The target was thioredoxin from Pectinidae: MKDVYNMEQFETILREAGNKLVVVDFKATWCGPCKAIGPVYKNMAENEEYKNVVFCTVDVDEAPEVAEEYEVEMMPAFMFFKNGKKIKEILGANKDKIKSFIEETM

The starting binder was a nanobody, numbered sequentially along its chain: QVQLQESGGGSVQPGGSLTLSCAASGYAIINYIVGWFRQAPGKENEGVAAIHGKRGLKTYADSVKGRFTISRDNAKDTVYLRMNSLKPEDTAIYYCASILSGDWFGGNPDYWGQGTQVTVSS

Here is the predicted structure of the unmutated complex.
């Protein structure tokens, strides 16, 4: 799992992922639902079934320029990228929707 | 002296709407995360919604997402919770709370209001 702190780091992750699915969890320490889904997200990142998926986290208070670039307004927000482009956004801590979309697109 | 004063509580029928207000004095909400907790009889305190005063970033408990809307007016130092499609399960004392930073749902907020009762029943 990759912690993102600035735009240069994130852009490098997107380039190095190639055609792999990249998932980004936008979170904050003051966001209860973010904390509740955190262990579930970490378990997905550690699951061998998803070894070809790149899992990232962005703390919106530690990396505000990344959150601003992607216009995050509500948390948690999960954004999905392929070939450097955002292809989906899931708002809220809906683990089943997140898991289903990963499995459809990885 | 910092104070948070809730208003707008009351009784409504299921499906009804209420708007809660939290007026802050003694500090500017722009520098804080401000939000709402609720406690139903016999239940633990539950975080409902929070908003970052400066940046406007929001979070909602899953049980209220889509029905409740948090907003703020930094010029009036006031935070609002518009509650639509109310259910009997939303019956609780609602507390306004604020914290400068850190763990909103896991930590102790710096300031608490005195609470306002919301009752949803026929």
């Amino acid at each position: 799992m990759k912690d993102v702190y600035n735009m240069e780091q994130f852009e490098t992750i997107l380039r190095e992922a190639g055609n792999k699915l990249v998932v980004v969890d936008f979170k904050a320490t003051w966001c209860g639902p973010c904390k509740a889904i955190g262990p579930v997200y970490k378990n997905m990142a550690e699951n061998e079934e998803y070894k070809n998926v790149v899992f990232c986290t962005v703390d919106v208070d530690e990396a505000p320029e990344v959150a601003e670039e992607y216009e995050v307004e509500m948390m948690p927000a999960f954004m999905f990228f392929k070939n450097g482009k955002k292809i989906k956004e899931i708002l809220g801590a809906n683990k089943d929707k997140i898991k289903s979309f990963i499995e459809e697109t990885m | 002296q910092v104070q948070l004063q809730e208003s707008g509580g009351g009784s409504v029928q299921p499906g009804g709407s209420l708007t809660l207000s939290c007026a802050a004095s003694g500090y500017a909400i722009i520098n804080y995360i401000v939000g709402w907790f609720r406690q139903a009889p016999g239940k633990e305190n539950e975080g409902v919604a929070a908003i970052h005063g400066k940046r406007g970033l929001k979070t909602y408990a899953d049980s209220v997402k889509g029905r409740f809307t948090i907003s703020r007016d930094n010029a009036k130092d006031t935070v609002y919770l518009r509650m639509n499609s109310l259910k009997p399960e939303d019956t609780a004392i609602y507390y306004c709370a604020s914290i400068l930073s850190g763990d909103w749902f896991g930590g102790n907020p710096d300031y608490w209001g005195q609470g306002t009762q919301v009752t949803v029943s026929s």

All structures and effects described here were computed from a structural model and, though plausible, have not been verified by experiment.

## Mutant 1

The CDR2 substitution p.Leu57Ile came out ahead of the starting design in the prediction and became the parent. Leucine had rested against target Trp30, Val60, Val72 and Glu73. Isoleucine kept the valines and exchanged the others for Met75, suggesting that its β-branched shape suited this hydrophobic patch. Binder Arg55 lost a hydrogen bond to the backbone of target Val60, and binder Lys65 left target Gly92.

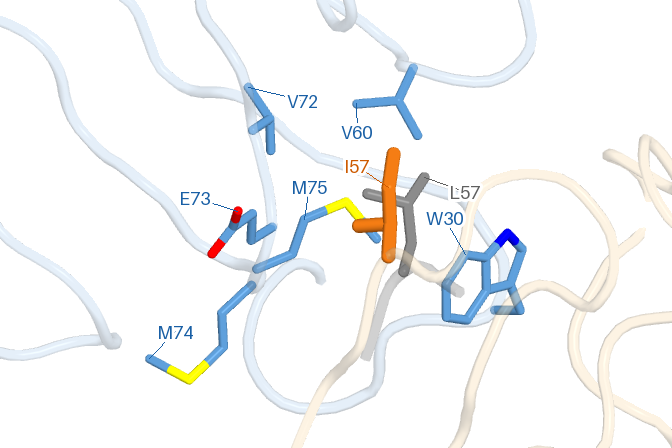
Substitution p.Leu57Ile near target Trp30, Val60, Val72 and Met75, with the old side chain gray, the new one orange and target residues blue. Here and below, any dashes link polar atoms that lie close in one sampled model; the discussion ignores those that don't recur across predictions.

## Mutant 2

With p.His52Asp + p.Lys58Thr, the binder fell far behind the parent in the prediction. Asp52 still touched target Trp30 but brought a negative charge close to target Asp61. Thr58 preserved the main-chain hydrogen bonds to target Glu73 and Met75 and added a bond to the Glu73 backbone. Repulsion between the aspartates was a plausible cause, although neither substitution was tested alone.

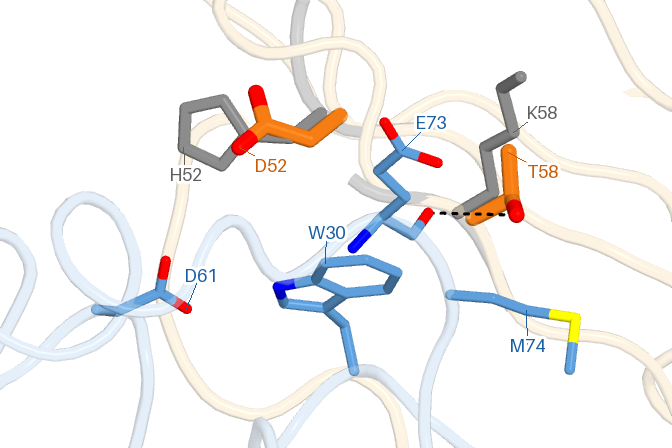
Substitutions p.His52Asp + p.Lys58Thr near target Trp30, Asp61 and Glu73.

## Mutant 3

The pair p.Ile57Gln + p.Thr59Asp was predicted to diminish binding greatly, leaving no reliable placement on the target. In the parent, Ile57 met the hydrophobic patch, while Thr59 lay against target Trp30 and Cys31 and hydrogen-bonded to the Met75 backbone. An amide and a carboxylate would probably be costly to strip of water in such nonpolar surroundings.

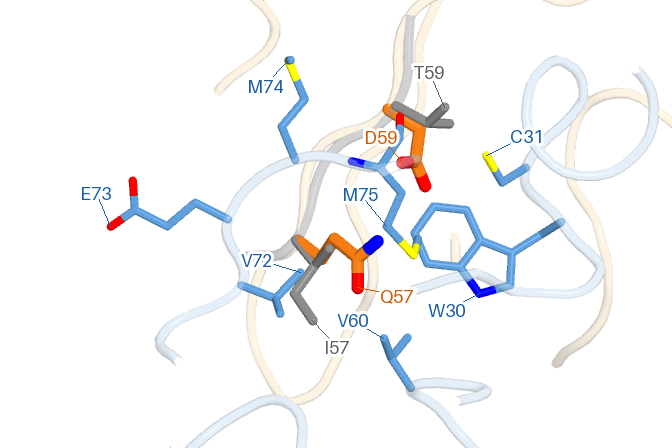
Substitutions p.Ile57Gln + p.Thr59Asp, laid onto the parent's pose, near target Trp30, Cys31, Val60 and Met75.

## Mutant 4

By the model, p.Ala50Leu + p.Arg55Ile made the nanobody less likely to bind. Leu50 touched target Trp30, as alanine had. Arg55 had leaned on target Pro64 in this parent, whereas Ile55 found no lasting partner. Binder Ile57 gained contact with target Met74, but this apparently did not offset the loss of arginine's reach or possible crowding at position 50.

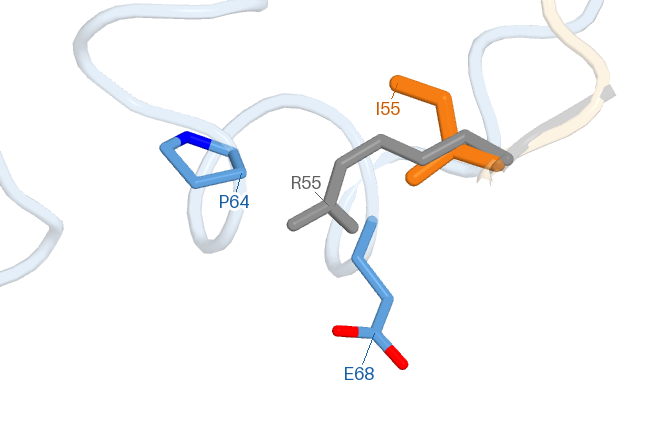
Substitution p.Arg55Ile near target Pro64 and Glu68.

## Mutant 5

The combination p.His52Gly + p.Ile57Leu + p.Gly106Ser came out far behind in the prediction, and its position on the target was uncertain. Glycine removed the ring that had met target Trp30, and leucine reversed the earlier substitution at 57. Gly106, in CDR3, had only grazed target Lys35. Poorer CDR2 packing was a reasonable but unproven explanation.

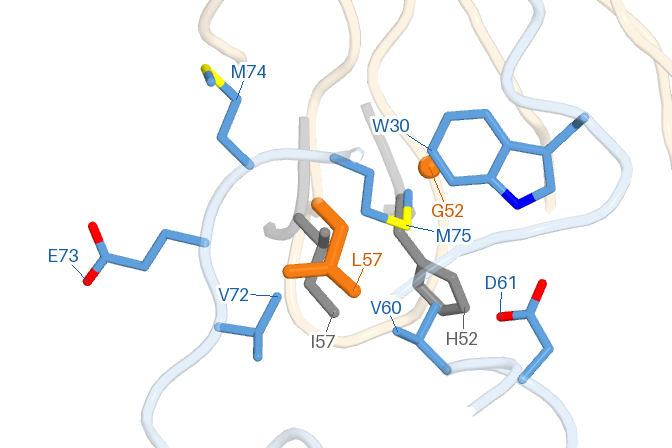
Substitutions p.His52Gly + p.Ile57Leu near target Trp30, Val60 and Met75.

## Mutant 6

Predicted binding was essentially unchanged by p.Ile33Val + p.Thr59Val, and the parent was retained. In CDR1, the shorter Val33 still reached target Trp30. Val59, similar in shape to threonine, gave up the hydrogen bond to target Met75 but lay against Trp30, Cys31, Pro33 and Met75. Binder Ile57 also picked up target Met74. The added nonpolar contact may have balanced the missing bond.

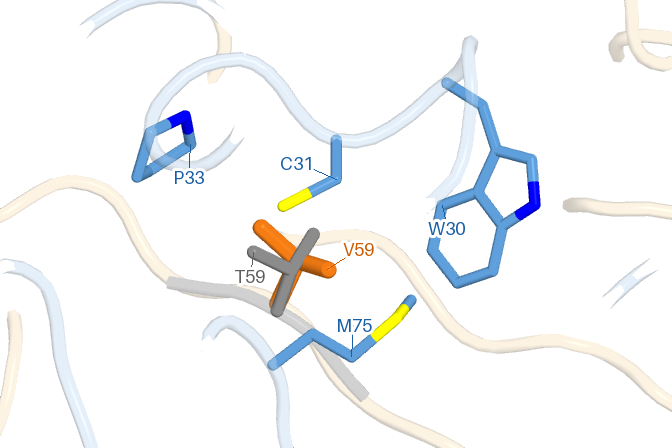
Substitution p.Thr59Val near target Trp30, Cys31, Pro33 and Met75.

## Mutant 7

The mutant p.Gly56Ala + p.Trp104Ala was much less likely to bind, by the model, which could not settle on a binding mode. Gly56 had only brushed target Glu73, and Trp104 target Thr29, so lost contacts explained little. Glycine may have permitted a particular CDR2 turn, or tryptophan may have supported CDR3.

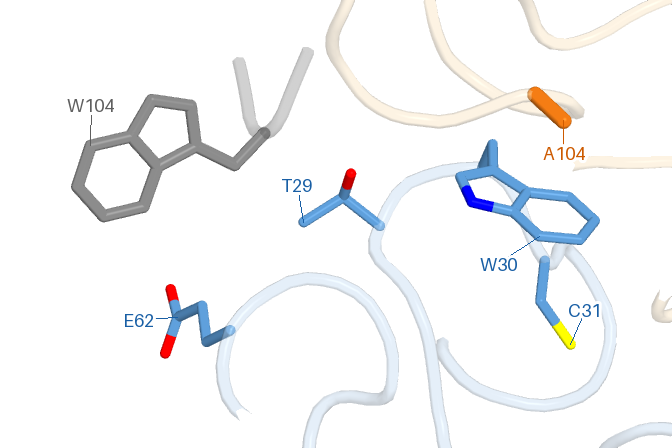
Substitution p.Trp104Ala, laid onto the parent's pose, near target Thr29, Trp30 and Cys31.

## Mutant 8

Together, p.Arg55Tyr + p.Lys58Asp + p.Gly102Tyr sharply diminished predicted binding, and no dependable complex emerged. In the parent, Arg55 touched target Pro64, Lys58 paired its backbone with target Glu73 and Met75, and Gly102 skimmed target Asp61. Removing positive charges and adding a negative one near acidic target residues may have been unfavorable, as may the bulk of the tyrosines.

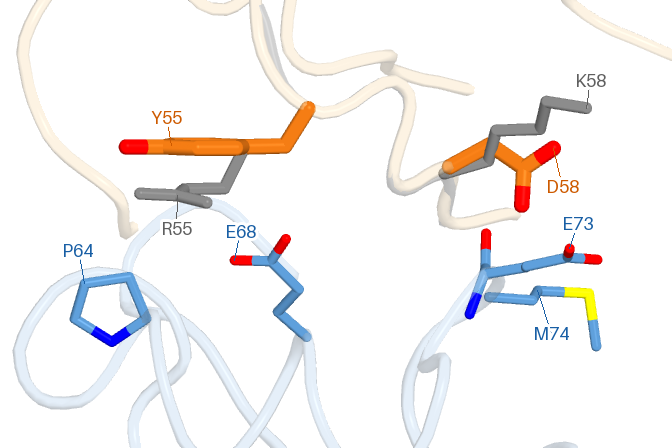
Substitutions p.Arg55Tyr + p.Lys58Asp, laid onto the parent's pose, near target Pro64, Glu68 and Glu73.

## Mutant 9

On its own, p.Gly56Ser put the binder far behind in the prediction, with no trustworthy docking position. Glycine's marginal contact with target Glu73 hardly accounted for this. Glycine can adopt backbone angles that strain other residues, so even a small side chain may have distorted the loop carrying binder residues 57 to 59.

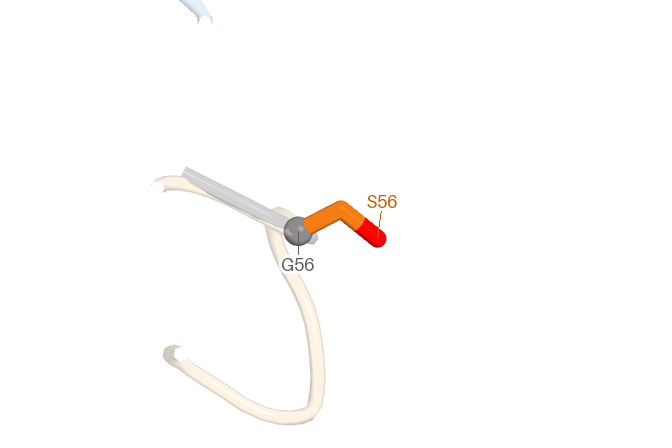
Substitution p.Gly56Ser, with no target residue close enough to be drawn.

## Mutant 10

A steep fall in predicted binding followed p.Ile57Tyr + p.Thr59Leu, and the mutant could not be placed with confidence. Both side chains were larger than those that had fitted against target Val60, Val72 and Met75 (Ile57) and Trp30 and Cys31 (Thr59). Leucine also lacked threonine's hydroxyl, but the Val59 mutant had tolerated that loss, making size or shape the likelier problem.

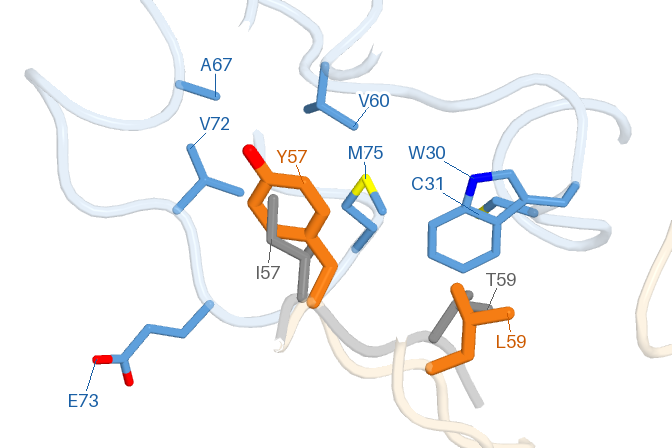
Substitutions p.Ile57Tyr + p.Thr59Leu near target Trp30, Cys31, Val60 and Val72.

## Mutant 11

The model rated p.Ala50Ser + p.His52Gln + p.Gly56Pro far less likely to bind and gave it no convincing orientation. Ala50 and His52 had both rested on target Trp30, whose ring may have been less well served by serine and glutamine. Proline also constrained the backbone at 56, where serine alone had been enough to cause a large setback.

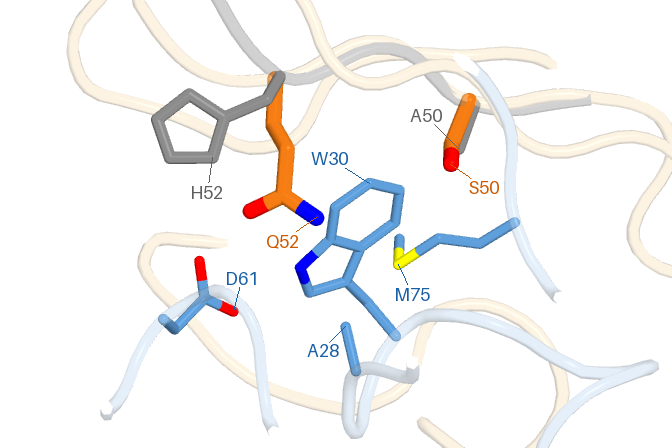
Substitutions p.Ala50Ser + p.His52Gln, laid onto the parent's pose, near target Trp30 and Asp61.

## Mutant 12

The set p.Lys58Tyr + p.Leu100Lys + p.Phe105Trp was predicted to boost binding and became the new parent. Tyr58 kept the backbone bonds to target Glu73 and Met75 while also packing against Glu73 and Met74. Trp105 reached target Gly32 and Pro33, where phenylalanine had made no stable contact in the previous parent. Neither residue at 100 engaged the target consistently. The new aromatic contacts probably helped, though their separate shares were unknown.

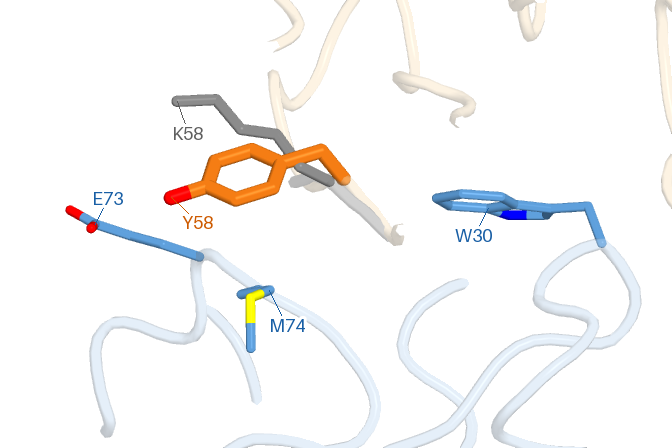
Substitution p.Lys58Tyr near target Trp30, Glu73 and Met74.

## Mutant 13

Introducing p.Ala28Thr + p.Ile57Leu + p.Tyr58Lys left the binder far behind its parent in the prediction. Position 28 had no regular target partner before or after. Leu57 again traded target Met75 for Trp30 and Glu73, and Lys58 held the backbone bonds but lost the packing on target Glu73 and Met74. The result was consistent with a preference for isoleucine and tyrosine here.

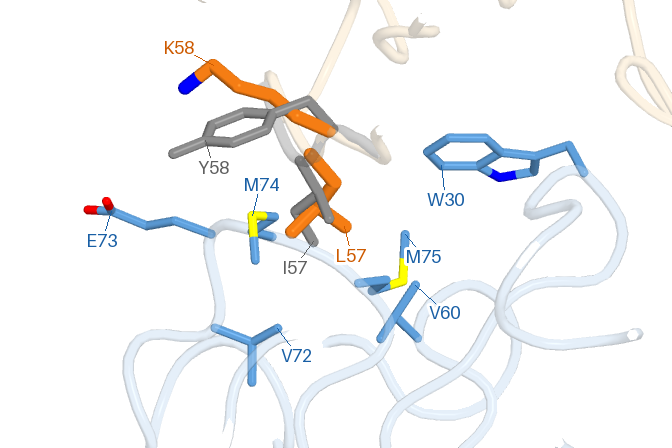
Substitutions p.Ile57Leu + p.Tyr58Lys near target Trp30, Glu73, Met74 and Met75.

## Mutant 14

The mutant p.Ile57Met + p.Tyr58Arg + p.Asp103Phe was predicted to bind much more weakly. Met57 kept isoleucine's partners and added target Glu73, whereas Arg58 retained only the backbone bonds. Phe103 forfeited the salt bridge to target Lys35 and scarcely reached target Thr29. Losing both the tyrosine packing and the charge pair could explain the drop.

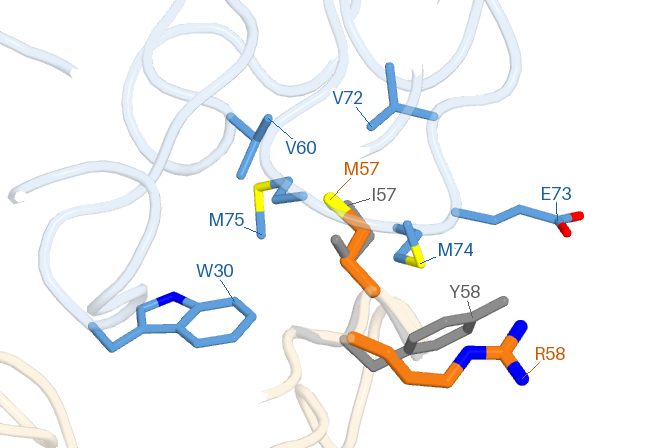
Substitutions p.Ile57Met + p.Tyr58Arg near target Val60, Glu73, Met74 and Met75.

## Mutant 15

With p.Arg55Leu + p.Gly56Asp + p.Ile57Phe, binding became far less likely by the model, and no well-defined complex was found. In this parent, Arg55 formed a salt bridge with target Asp61, which leucine could not replace. The mutant also lost the glycine beside target Glu73 and put a bulky ring where Ile57 had met the hydrophobic patch. Any of these could have contributed.

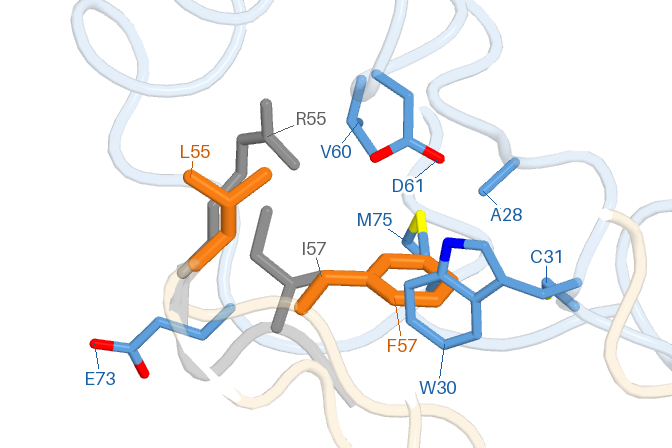
Substitutions p.Arg55Leu + p.Ile57Phe, laid onto the parent's pose, near target Val60, Asp61 and Met75.

## Mutant 16

The pair p.Val34Thr + p.Gly106Ser came out ahead in the prediction and was carried forward. Neither position, in CDR1 and CDR3 respectively, touched the target steadily before or after, so contacts did not explain the gain. An indirect effect on loop shape was possible.

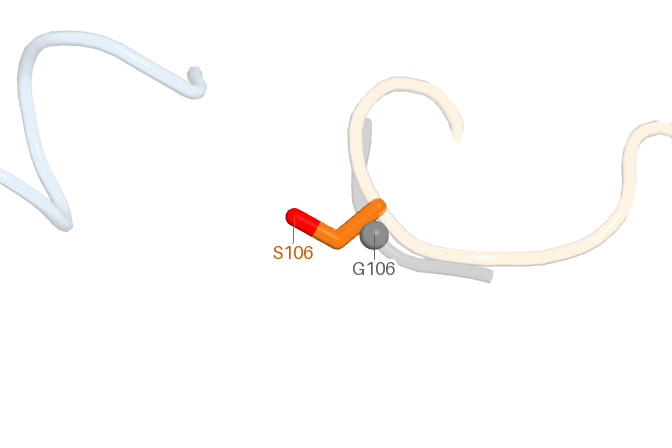
Substitution p.Gly106Ser, with no target residue close enough to be drawn.

## What the predictions favored

Mutant 16 was the best design, with a confidently modelled interface and a large predicted advantage over the start. It carried p.Val34Thr + p.Leu57Ile + p.Lys58Tyr + p.Leu100Lys + p.Phe105Trp + p.Gly106Ser.

Its sequence was: QVQLQESGGGSVQPGGSLTLSCAASGYAIINYITGWFRQAPGKENEGVAAIHGKRGIYTYADSVKGRFTISRDNAKDTVYLRMNSLKPEDTAIYYCASIKSGDWWSGNPDYWGQGTQVTVSS

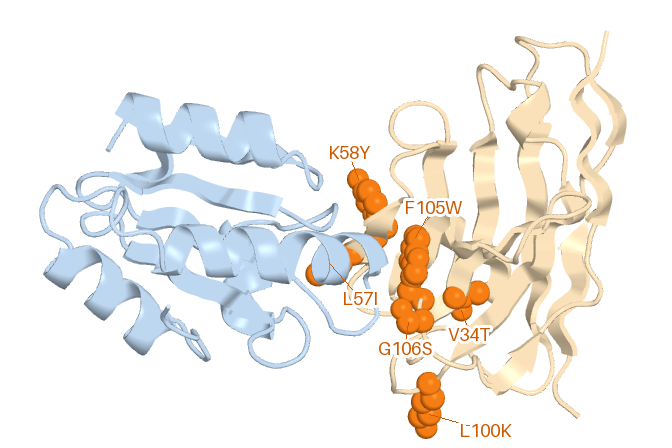
The final complex, with the target pale blue, the binder pale orange and side chains that differ from the start shown as orange spheres.

The predictions favored an interface built mainly on CDR2. Binder position 57 was best served by isoleucine, against target Val60, Val72 and Met75. Position 58 paired its backbone with target Glu73 and Met75, preferably as a tyrosine that also covered Met74, a residue shared with binder framework Tyr60 and Lys65. A small β-branched residue suited 59, which joined binder Ile33, Ala50 and His52 around target Trp30. Binder Trp105 covered target Gly32 and Pro33, while binder Arg55 and Asp103 complemented the charges of target Asp61 and Lys35.

The clearest change to avoid was replacing binder Gly56. On weaker evidence from combined substitutions, the predictions also disfavored bulky or strongly polar residues at 57 and 59, acidic residues at 52 and 58, and removal of the side chains of His52 or Trp104 or of either salt bridge.